# Reading an antibody interface on a HicB-like antitoxin

A tyrosine on one of the target's strands offers a binder a broad aromatic ring, with isoleucines and an aspartate nearby. The rest of the site is largely helical, mixing nonpolar and charged side chains. The target was a HicB-like antitoxin domain-containing protein from the Microgenomates group, and the binder was an antibody Fv.

Target sequence: MGKVQFALSVIVIKEGDSFIAYSPALDLSTAGETYAEAKKRFEEAVGIFFEEISQKNTVDKALTELGWQKQNNEYLPPMVVGSQTENFSVPRFVN

Starting design: VH: QVQLVQSGAEVKKPGSSVKVSCKASGGSSRGITIHWVRQAPGQGLEWIGRIFIDFGITNYNQKFKGRATITADKSTSTAYMELSSLRSEDTAVYYCARPEFSIPGLLAYWGQGTLVTVSS VL: QIQLTQSPSSLSASVGDRVTITCSASSSVSYIYWYQQKPGKAPKAWIYYTDNLASGVPSRFSGSGSGTDYTLTISSLQPEDFATYYCQQESNRLLTFGGGTKVEIK

The two are predicted to dock like this:
Amino acid sequence: MGKVQFALSVIVIKEGDSFIAYSPALDLSTAGETYAEAKKRFEEAVGIFFEEISQKNTVDKALTELGWQKQNNEYLPPMVVGSQTENFSVPRFVN
Amino acid sequence: QVQLVQSGAEVKKPGSSVKVSCKASGGSSRGITIHWVRQAPGQGLEWIGRIFIDFGITNYNQKFKGRATITADKSTSTAYMELSSLRSEDTAVYYCARPEFSIPGLLAYWGQGTLVTVSS
Amino acid sequence: QIQLTQSPSSLSASVGDRVTITCSASSSVSYIYWYQQKPGKAPKAWIYYTDNLASGVPSRFSGSGSGTDYTLTISSLQPEDFATYYCQQESNRLLTFGGGTKVEIK
């Protein structure tokens, strides 16, 4: 079976000493103790996800439900259109 | 094997709050989405909301916005649903549920349910 | 928020009957999911993506539909099919259940 290539938006956050990779287009996340580990696990999880929906013959249904659009026999994922860091001031929280 | 174990039954007075827990075990502990669904006696299923545990991202049924708070402790793979300002019509069995990995819209795994009784 | 209306709310049928349950959405949805619930038990996933049977579901069950109108059909009702059936949809991370259809065996 041939391979299909596509691009996904992936968000990576650091939380304490862990890194979490997340893709809104697949509603999928993984974690690792390093950025590289989180990214590697994410790539593996994406592979497993597509393998499973292919084996179930549910690729069209799964991607449609996740908000992907089919154009000219290509699937286009939902796109991240913005990201920014903003400063906020909030009331002090005291224990 | 995926399992969802919920906290025990509760009896509450009107105006108080309840917090129900749901511990996920088996399968992957990462990338978990937990949904909360309730069922009043003799009534249908009513979706309350969900949490994507790793990021704390929540979505709520508009009916419960302002009264329901869904949280999680990812170190223990436990989700919580707190419902405030309880009324008698909040008497129900509260379920947690988890989607199938490759079928995100399907609630494939369900907890045993937690009966919450609100009475004066 | 999309509303799902199930019909009928209840029905009684004999073993061997063909049973059809409908689920109508207030606006178009991509797919409908179905759940079976027996008294005192949590719901079980039954049909996903409108017409795919969940693992272990007997082949006498089927689903169909598109747009706003969906059905669950039992081709030959069996005693173990006594249950309440719920449809469900998901849109923009928000889930909605239908009101349920109780199937009673005569």

None of these binders was made or tested, and all structures and outcomes are predictions. Binder residues are labelled heavy or light and numbered sequentially along each chain, while unlabelled residues belong to the target. Each design was built on the running best, initially the starting design.

## Heavy CDR-H2, CDR-H3 and the light-chain loops

As long as heavy D54->L/light N52->D was included, the binder was predicted to underperform the running best. Heavy D54 had hydrogen-bonded to S29, and light N52 to K61. Leucine cannot make a side-chain hydrogen bond, whereas aspartate might have suited the lysine. The variant had no reliable pose, so neither mutation could be singled out, and both were dropped.

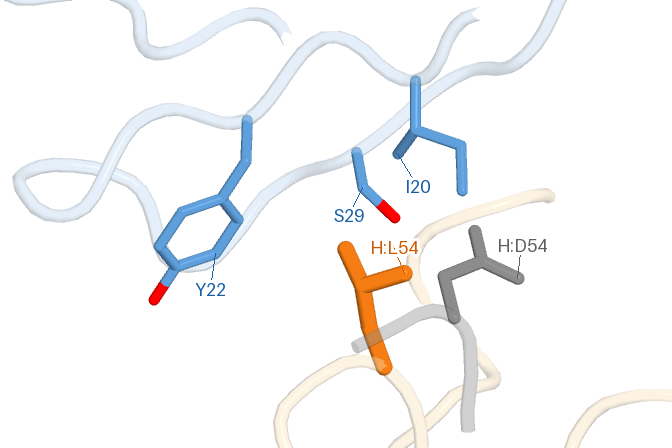
Heavy D54->L near I20, Y22 and S29, with the old side chain gray, the new one orange and target residues blue. Dashes in these pictures mark polar contacts in a single prediction; only those that persist from model to model count as bonds in the text.

The heavy I103->W form of the binder gripped the target less tightly in the prediction. The isoleucine, in CDR-H3, had only grazed K56. A sparse contact does not guarantee room for a large ring, and crowding was a possible cause, although the tryptophan's placement was uncertain. Isoleucine stayed.

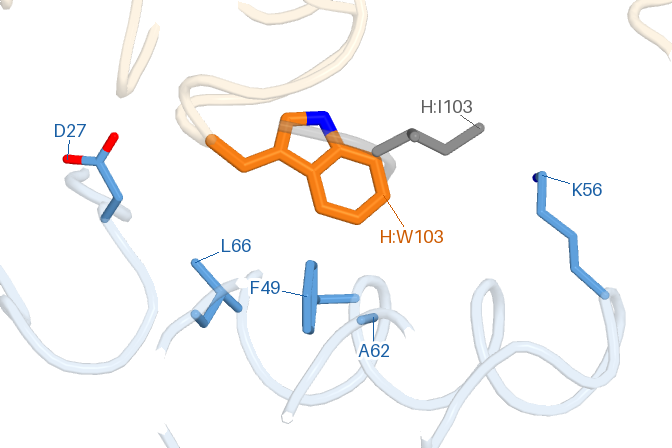
Heavy I103->W, laid onto the earlier pose, with D27, F49, K56, A62 and L66.

Benchmarked against the running best, the heavy F101->W variant ranked lower for predicted binding. This CDR-H3 phenylalanine had nestled against strand residue L28 and helix residues I48, F49 and E52, a mostly nonpolar patch. Tryptophan may have been too bulky for it, but no dependable structure showed this. Phenylalanine was retained.

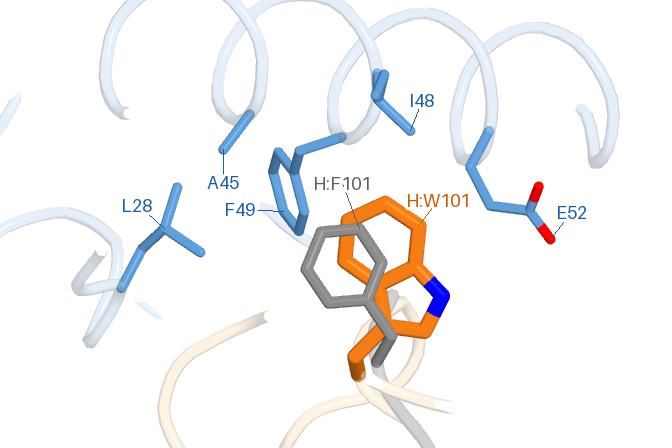
Heavy F101->W among L28, A45, I48, F49 and E52.

Introducing light N52->K gave a decline in computed binding. The CDR-L2 asparagine had hydrogen-bonded to K61, and lysine would bring a positive charge toward that positive side chain. Repulsion was a reasonable inference, though the pose remained unresolved. The starting design was still the running best.

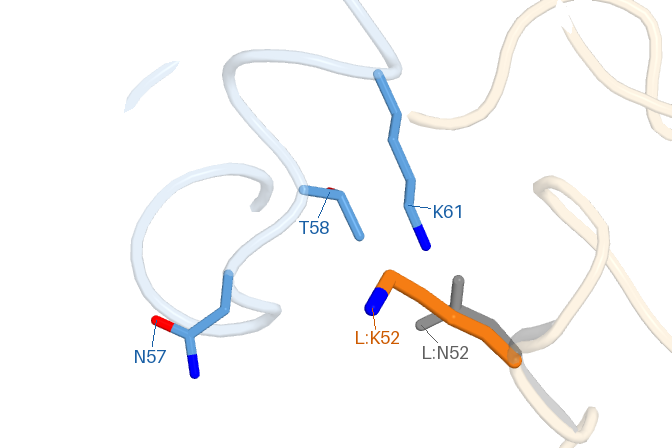
Light N52->K, laid onto the earlier pose, with N57, T58 and K61.

As I read the prediction, light S30->K was a gain for binding. The short CDR-L1 serine had hardly reached T64 and E65, while lysine lay against T64 and hydrogen-bonded to its backbone. Its length probably helped it reach a carbonyl near the helix end. Elsewhere, heavy F52 gained packing on D27 and heavy D54 on S29, while heavy S102 lost contact with F49. The mutation was carried forward.

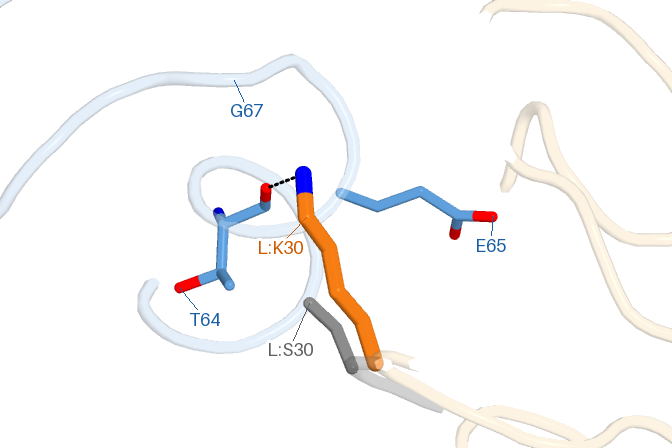
Light S30->K beside T64, E65 and G67.

## CDR-H2 and the strands around Y22 and D27

With heavy R50->N/F55->V included, the binder was expected to track the running best closely. Heavy R50 had formed a salt bridge with D27, but asparagine found no lasting partner. Heavy F55 had covered I13, I20 and Y22, whereas valine reached only Y22, now also touched by heavy I57. The contacts did not readily explain why these losses cost so little. Neither mutation was kept.

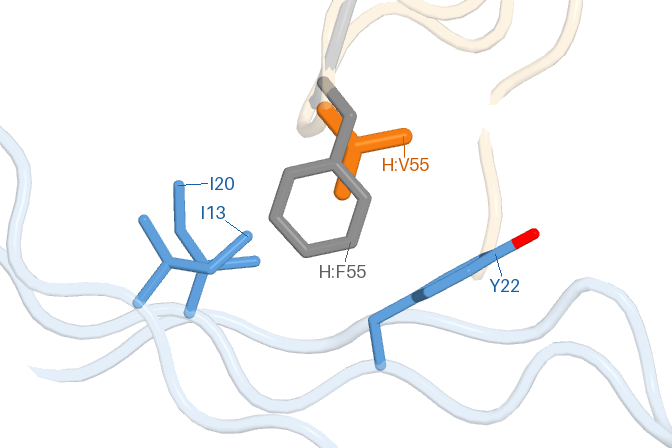
Heavy F55->V facing I13, I20 and Y22.

The heavy F52->K form was predicted to grip the target more tightly. Phenylalanine had rested on Y22, D27, L28 and S29. Lysine kept the packing on Y22, D27 and L28 and added a hydrogen bond to the D27 backbone. A slender carbon chain with a donor at its tip apparently suited this strand. Light R93 also gained a bond to the P24 backbone, although heavy D54 lost its hold on S29. This became the running best.

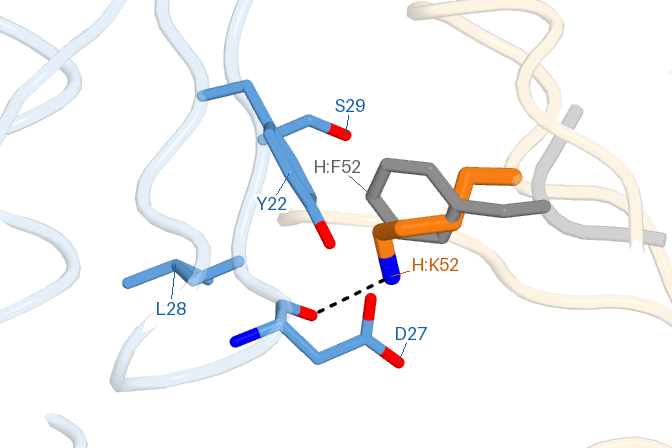
Heavy F52->K against Y22, D27, L28 and S29.

Set against the running best, the heavy K52->L/D54->R variant ranked lower for modelled binding. Leucine touched Y22 and S29 but could not replace lysine's bond to the D27 backbone. Heavy D54 had packed against A31, while arginine merely brushed E15, I20, S29 and A31. Heavy I57 gained contact with Y22, and light Y33 lost contact with E65. Either mutation could have been responsible, and both were discarded.

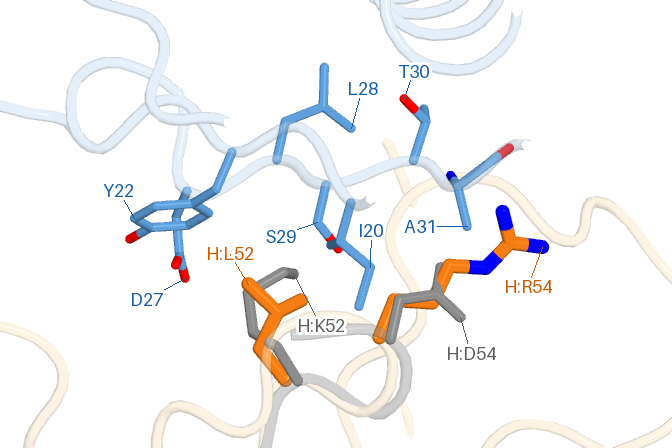
Heavy K52->L/D54->R with I20, Y22, D27, L28, S29, T30 and A31.

## The helical face from E52 to E65

Introducing heavy S102->G/light Y49->R brought a steep decline in predicted binding. The serine had hydrogen-bonded to E52 and K56, and the CDR-L2 tyrosine had lain across T58, K61, A62 and E65. Glycine removed the bonding hydroxyl, while arginine replaced a flat ring with a positive charge, potentially near K61. Both were plausible costs, but they came together and without a trustworthy pose. The pair was left behind.

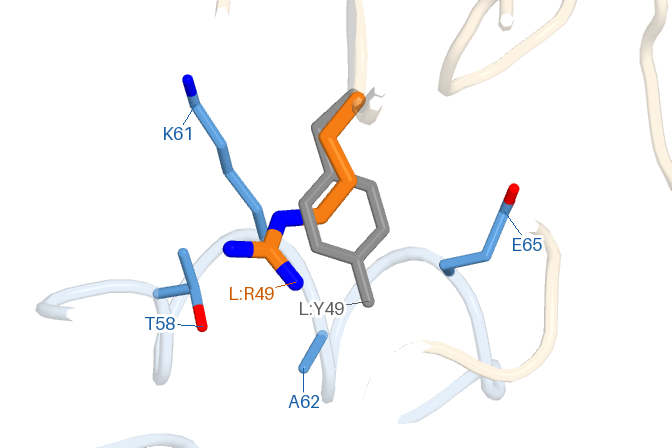
Light Y49->R, laid onto the earlier pose, with T58, K61, A62 and E65.

## The heavy-chain loops over the strands

In my reading, heavy D54->L alone was a predicted loss for binding. Aspartate had touched A31, and leucine spread over S29, T30 and A31, while heavy K52 lost its packing on L28. The S29 hydrogen bond was already absent from the running best, so its loss could not explain the result. This spot may prefer a small polar residue to broader nonpolar contact. Aspartate stayed.

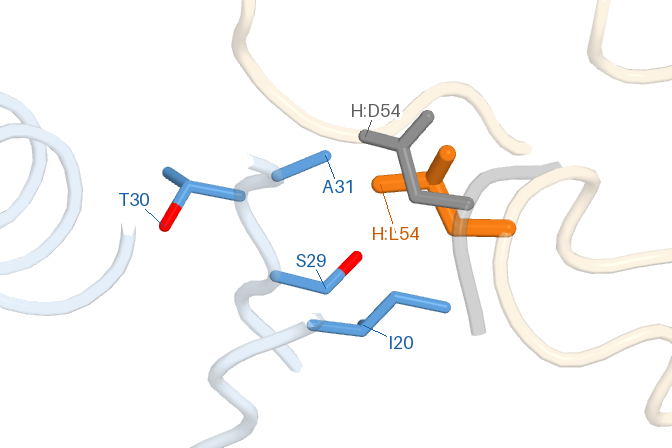
Heavy D54->L beside I20, S29, T30 and A31.

As long as it carried heavy R30->S/K52->Y, the binder was expected to fall short of the running best. Heavy R30, in CDR-H1, had leaned on A45 and I48, while serine only skimmed S29 and T30. Tyrosine packed against and hydrogen-bonded to D27, but lacked lysine's backbone bond and its contacts with Y22 and L28. Heavy D54 and heavy F55 gained contacts with S29, yet the heavy R50 salt bridge vanished, as did the light R93 contacts with P24 and D27. Neither mutation was carried forward.

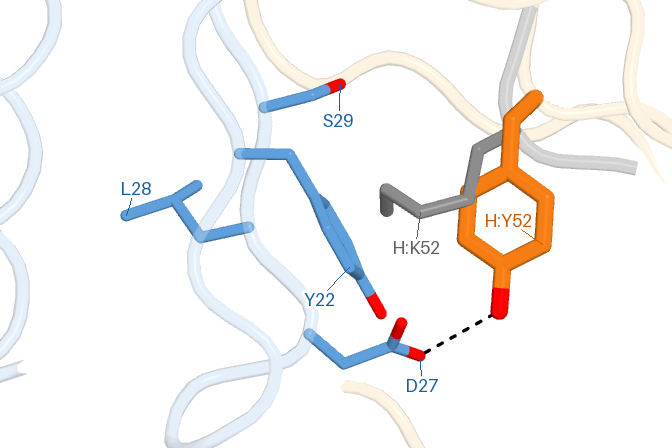
Heavy K52->Y with Y22, D27, L28 and S29.

The heavy D54->Y/F101->T form had a far weaker computed grip on the target. Heavy D54 had touched A31, and heavy F101 had sat against L28, A45, I48 and F49. Threonine was probably too small and polar for that patch, and tyrosine may have crowded the strand. No convincing pose emerged to check either idea, and the running best stood.

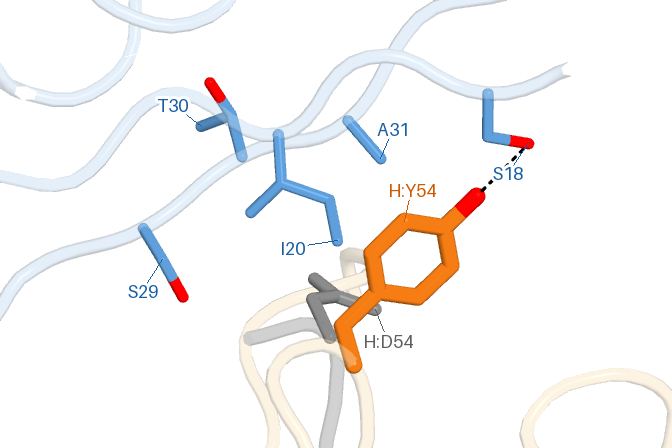
Heavy D54->Y near S18, I20, S29, T30 and A31.

Benchmarked against the running best, the heavy F55->I variant ranked higher for predicted binding. Isoleucine covered I13, I20 and Y22, just as phenylalanine had. The new contacts lay elsewhere: heavy I57 met Y22, and the framework residue heavy K74 hydrogen-bonded to S18. Perhaps the smaller side chain let the loop settle while still spanning the nonpolar patch, which valine had not spanned. Isoleucine was kept.

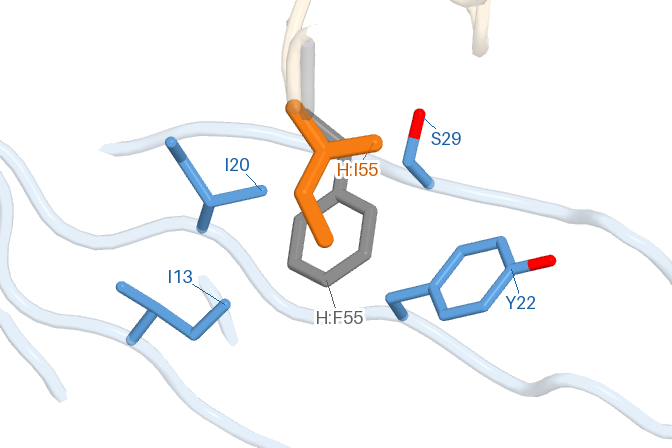
Heavy F55->I against I13, I20, Y22 and S29.

Introducing heavy K52->Y by itself produced a large decline in modelled binding. Tyrosine again bonded to D27 while giving up the backbone bond and the packing on Y22 and L28. The heavy R50 salt bridge disappeared again, heavy I55 lost I13, and heavy I57 lost Y22. Since phenylalanine here had coexisted with that salt bridge, the added hydroxyl may have competed for D27 and shifted the loop. Lysine remained.

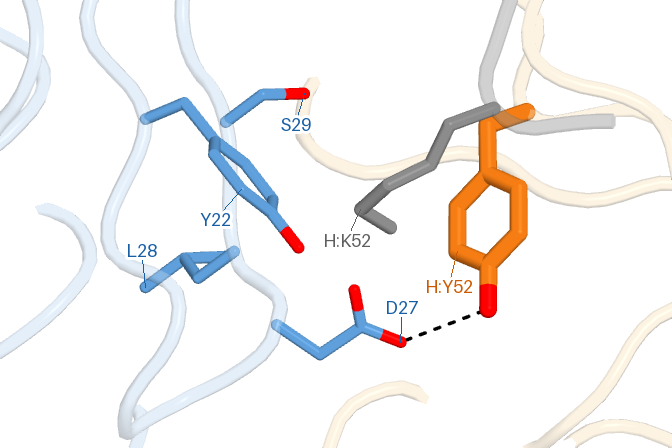
Heavy K52->Y beside Y22, D27, L28 and S29.

## The light chain near K61 and T64

The way I saw it, light N52->L was a non-event for predicted binding. Leucine gave up the K61 hydrogen bond and made only glancing contact with T58 and K61. Light K30 gained a bond to the E65 backbone, while heavy K74 lost its bond to S18. The asparagine's bond thus seemed dispensable, suggesting that lysine's earlier penalty here came from its charge or length. The running best kept asparagine.

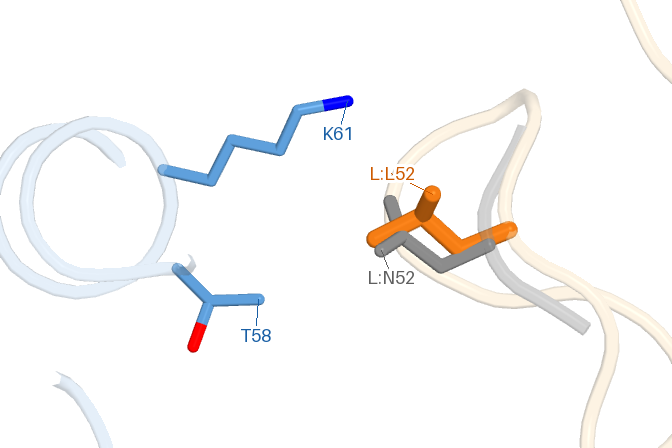
Light N52->L next to T58 and K61.

With light K30->V in place, the binder was predicted to underperform the running best. Lysine had packed against T64, whereas valine, like the original serine, scarcely met T64 and E65. Lysine's backbone hydrogen bond did not appear in every model, so reach seemed the more consistent explanation. Valine was not kept.

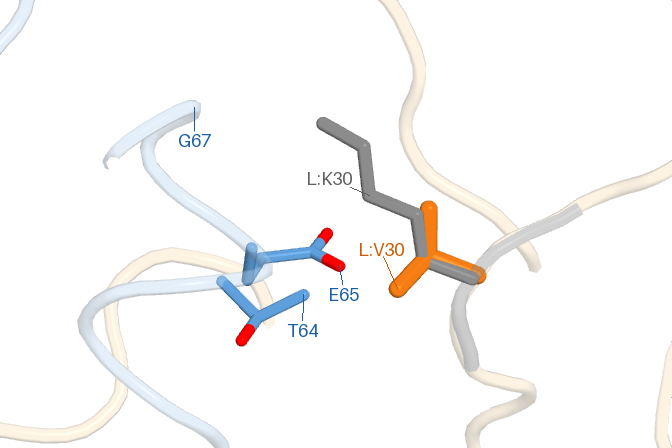
Light K30->V near T64, E65 and G67.

## The helix around I48, and CDR-L3 near E65

The heavy F101->L form gripped the target far less tightly in the prediction. Leucine kept contact with I48 and F49 but no longer reached L28. Heavy R30 also lost I48, and the hydrogen bonds from heavy S102 to K56 and heavy K74 to S18 disappeared. Nonpolar character alone was apparently insufficient. Together with the tryptophan result, this suggested a patch fitted to phenylalanine's size and shape, and phenylalanine stayed.

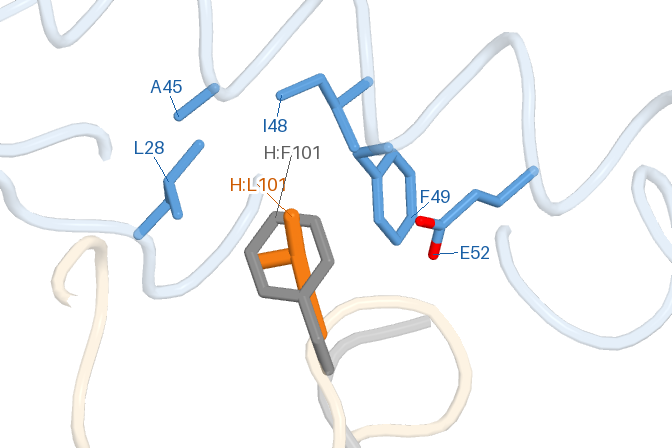
Heavy F101->L among L28, A45, I48, F49 and E52.

Compared with the running best, the heavy R30->Y/light E90->Q variant ranked higher for computed binding. Tyrosine preserved arginine's packing on A45 and I48, extended it to T30 and R41, and hydrogen-bonded to E44. In CDR-L3, glutamine removed a negative charge close to E65 and made only faint contact with it. Light Y49 lost its packing on E65. Broader packing, reduced repulsion or both could have accounted for the gain, and the pair was kept.

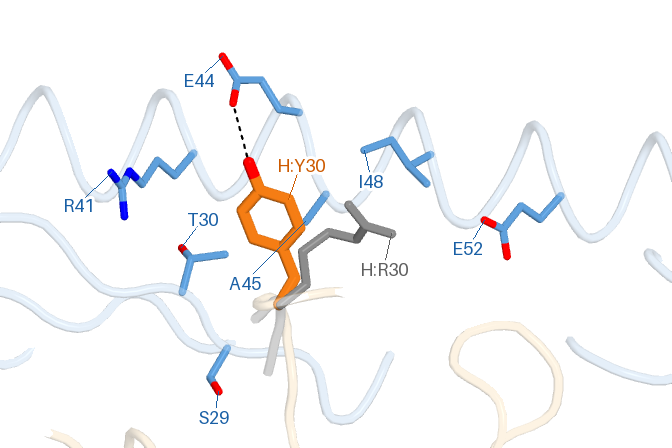
Heavy R30->Y with S29, T30, R41, E44, A45, I48 and E52.

## The whole interface

The best design overall combined heavy R30->Y/F52->K/F55->I with light S30->K/E90->Q. Its predicted binding ranked far above that of the starting design, and its interface was modelled with moderate confidence.

Final design: VH: QVQLVQSGAEVKKPGSSVKVSCKASGGSSYGITIHWVRQAPGQGLEWIGRIKIDIGITNYNQKFKGRATITADKSTSTAYMELSSLRSEDTAVYYCARPEFSIPGLLAYWGQGTLVTVSS VL: QIQLTQSPSSLSASVGDRVTITCSASSSVKYIYWYQQKPGKAPKAWIYYTDNLASGVPSRFSGSGSGTDYTLTISSLQPEDFATYYCQQQSNRLLTFGGGTKVEIK

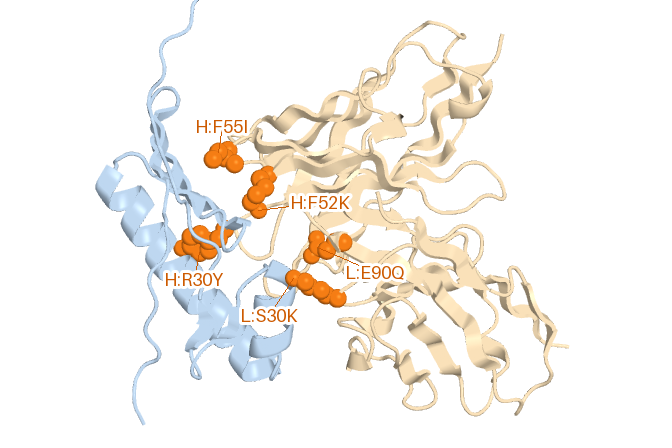
The final complex, with the target pale blue, the binder pale orange and side chains that differ from the start as orange spheres.

On the heavy chain, the predictions favored phenylalanine at 101, bridging L28, I48 and F49, and lysine at 52, lying against Y22 and bonding to the D27 backbone. Isoleucine suited heavy 55, over I13, I20 and Y22, and aspartate was preferred to leucine at heavy 54. On the light chain, position 30 favored a lysine long enough to reach T64.

Other preferences rested on paired mutations and were less certain. Tyrosine at heavy 30 and neutral glutamine at light 90 were favored together. So was keeping serine at heavy 102, bonded to E52 and K56, along with tyrosine at light 49 on the helical face.

The predictions argued against resizing heavy F101, placing tyrosine at heavy 52 or tryptophan at heavy 103, shortening light K30, and putting lysine at light 52 beside K61. Overall, they favored side chains that fitted their own patch while preserving the main contacts of their neighbors.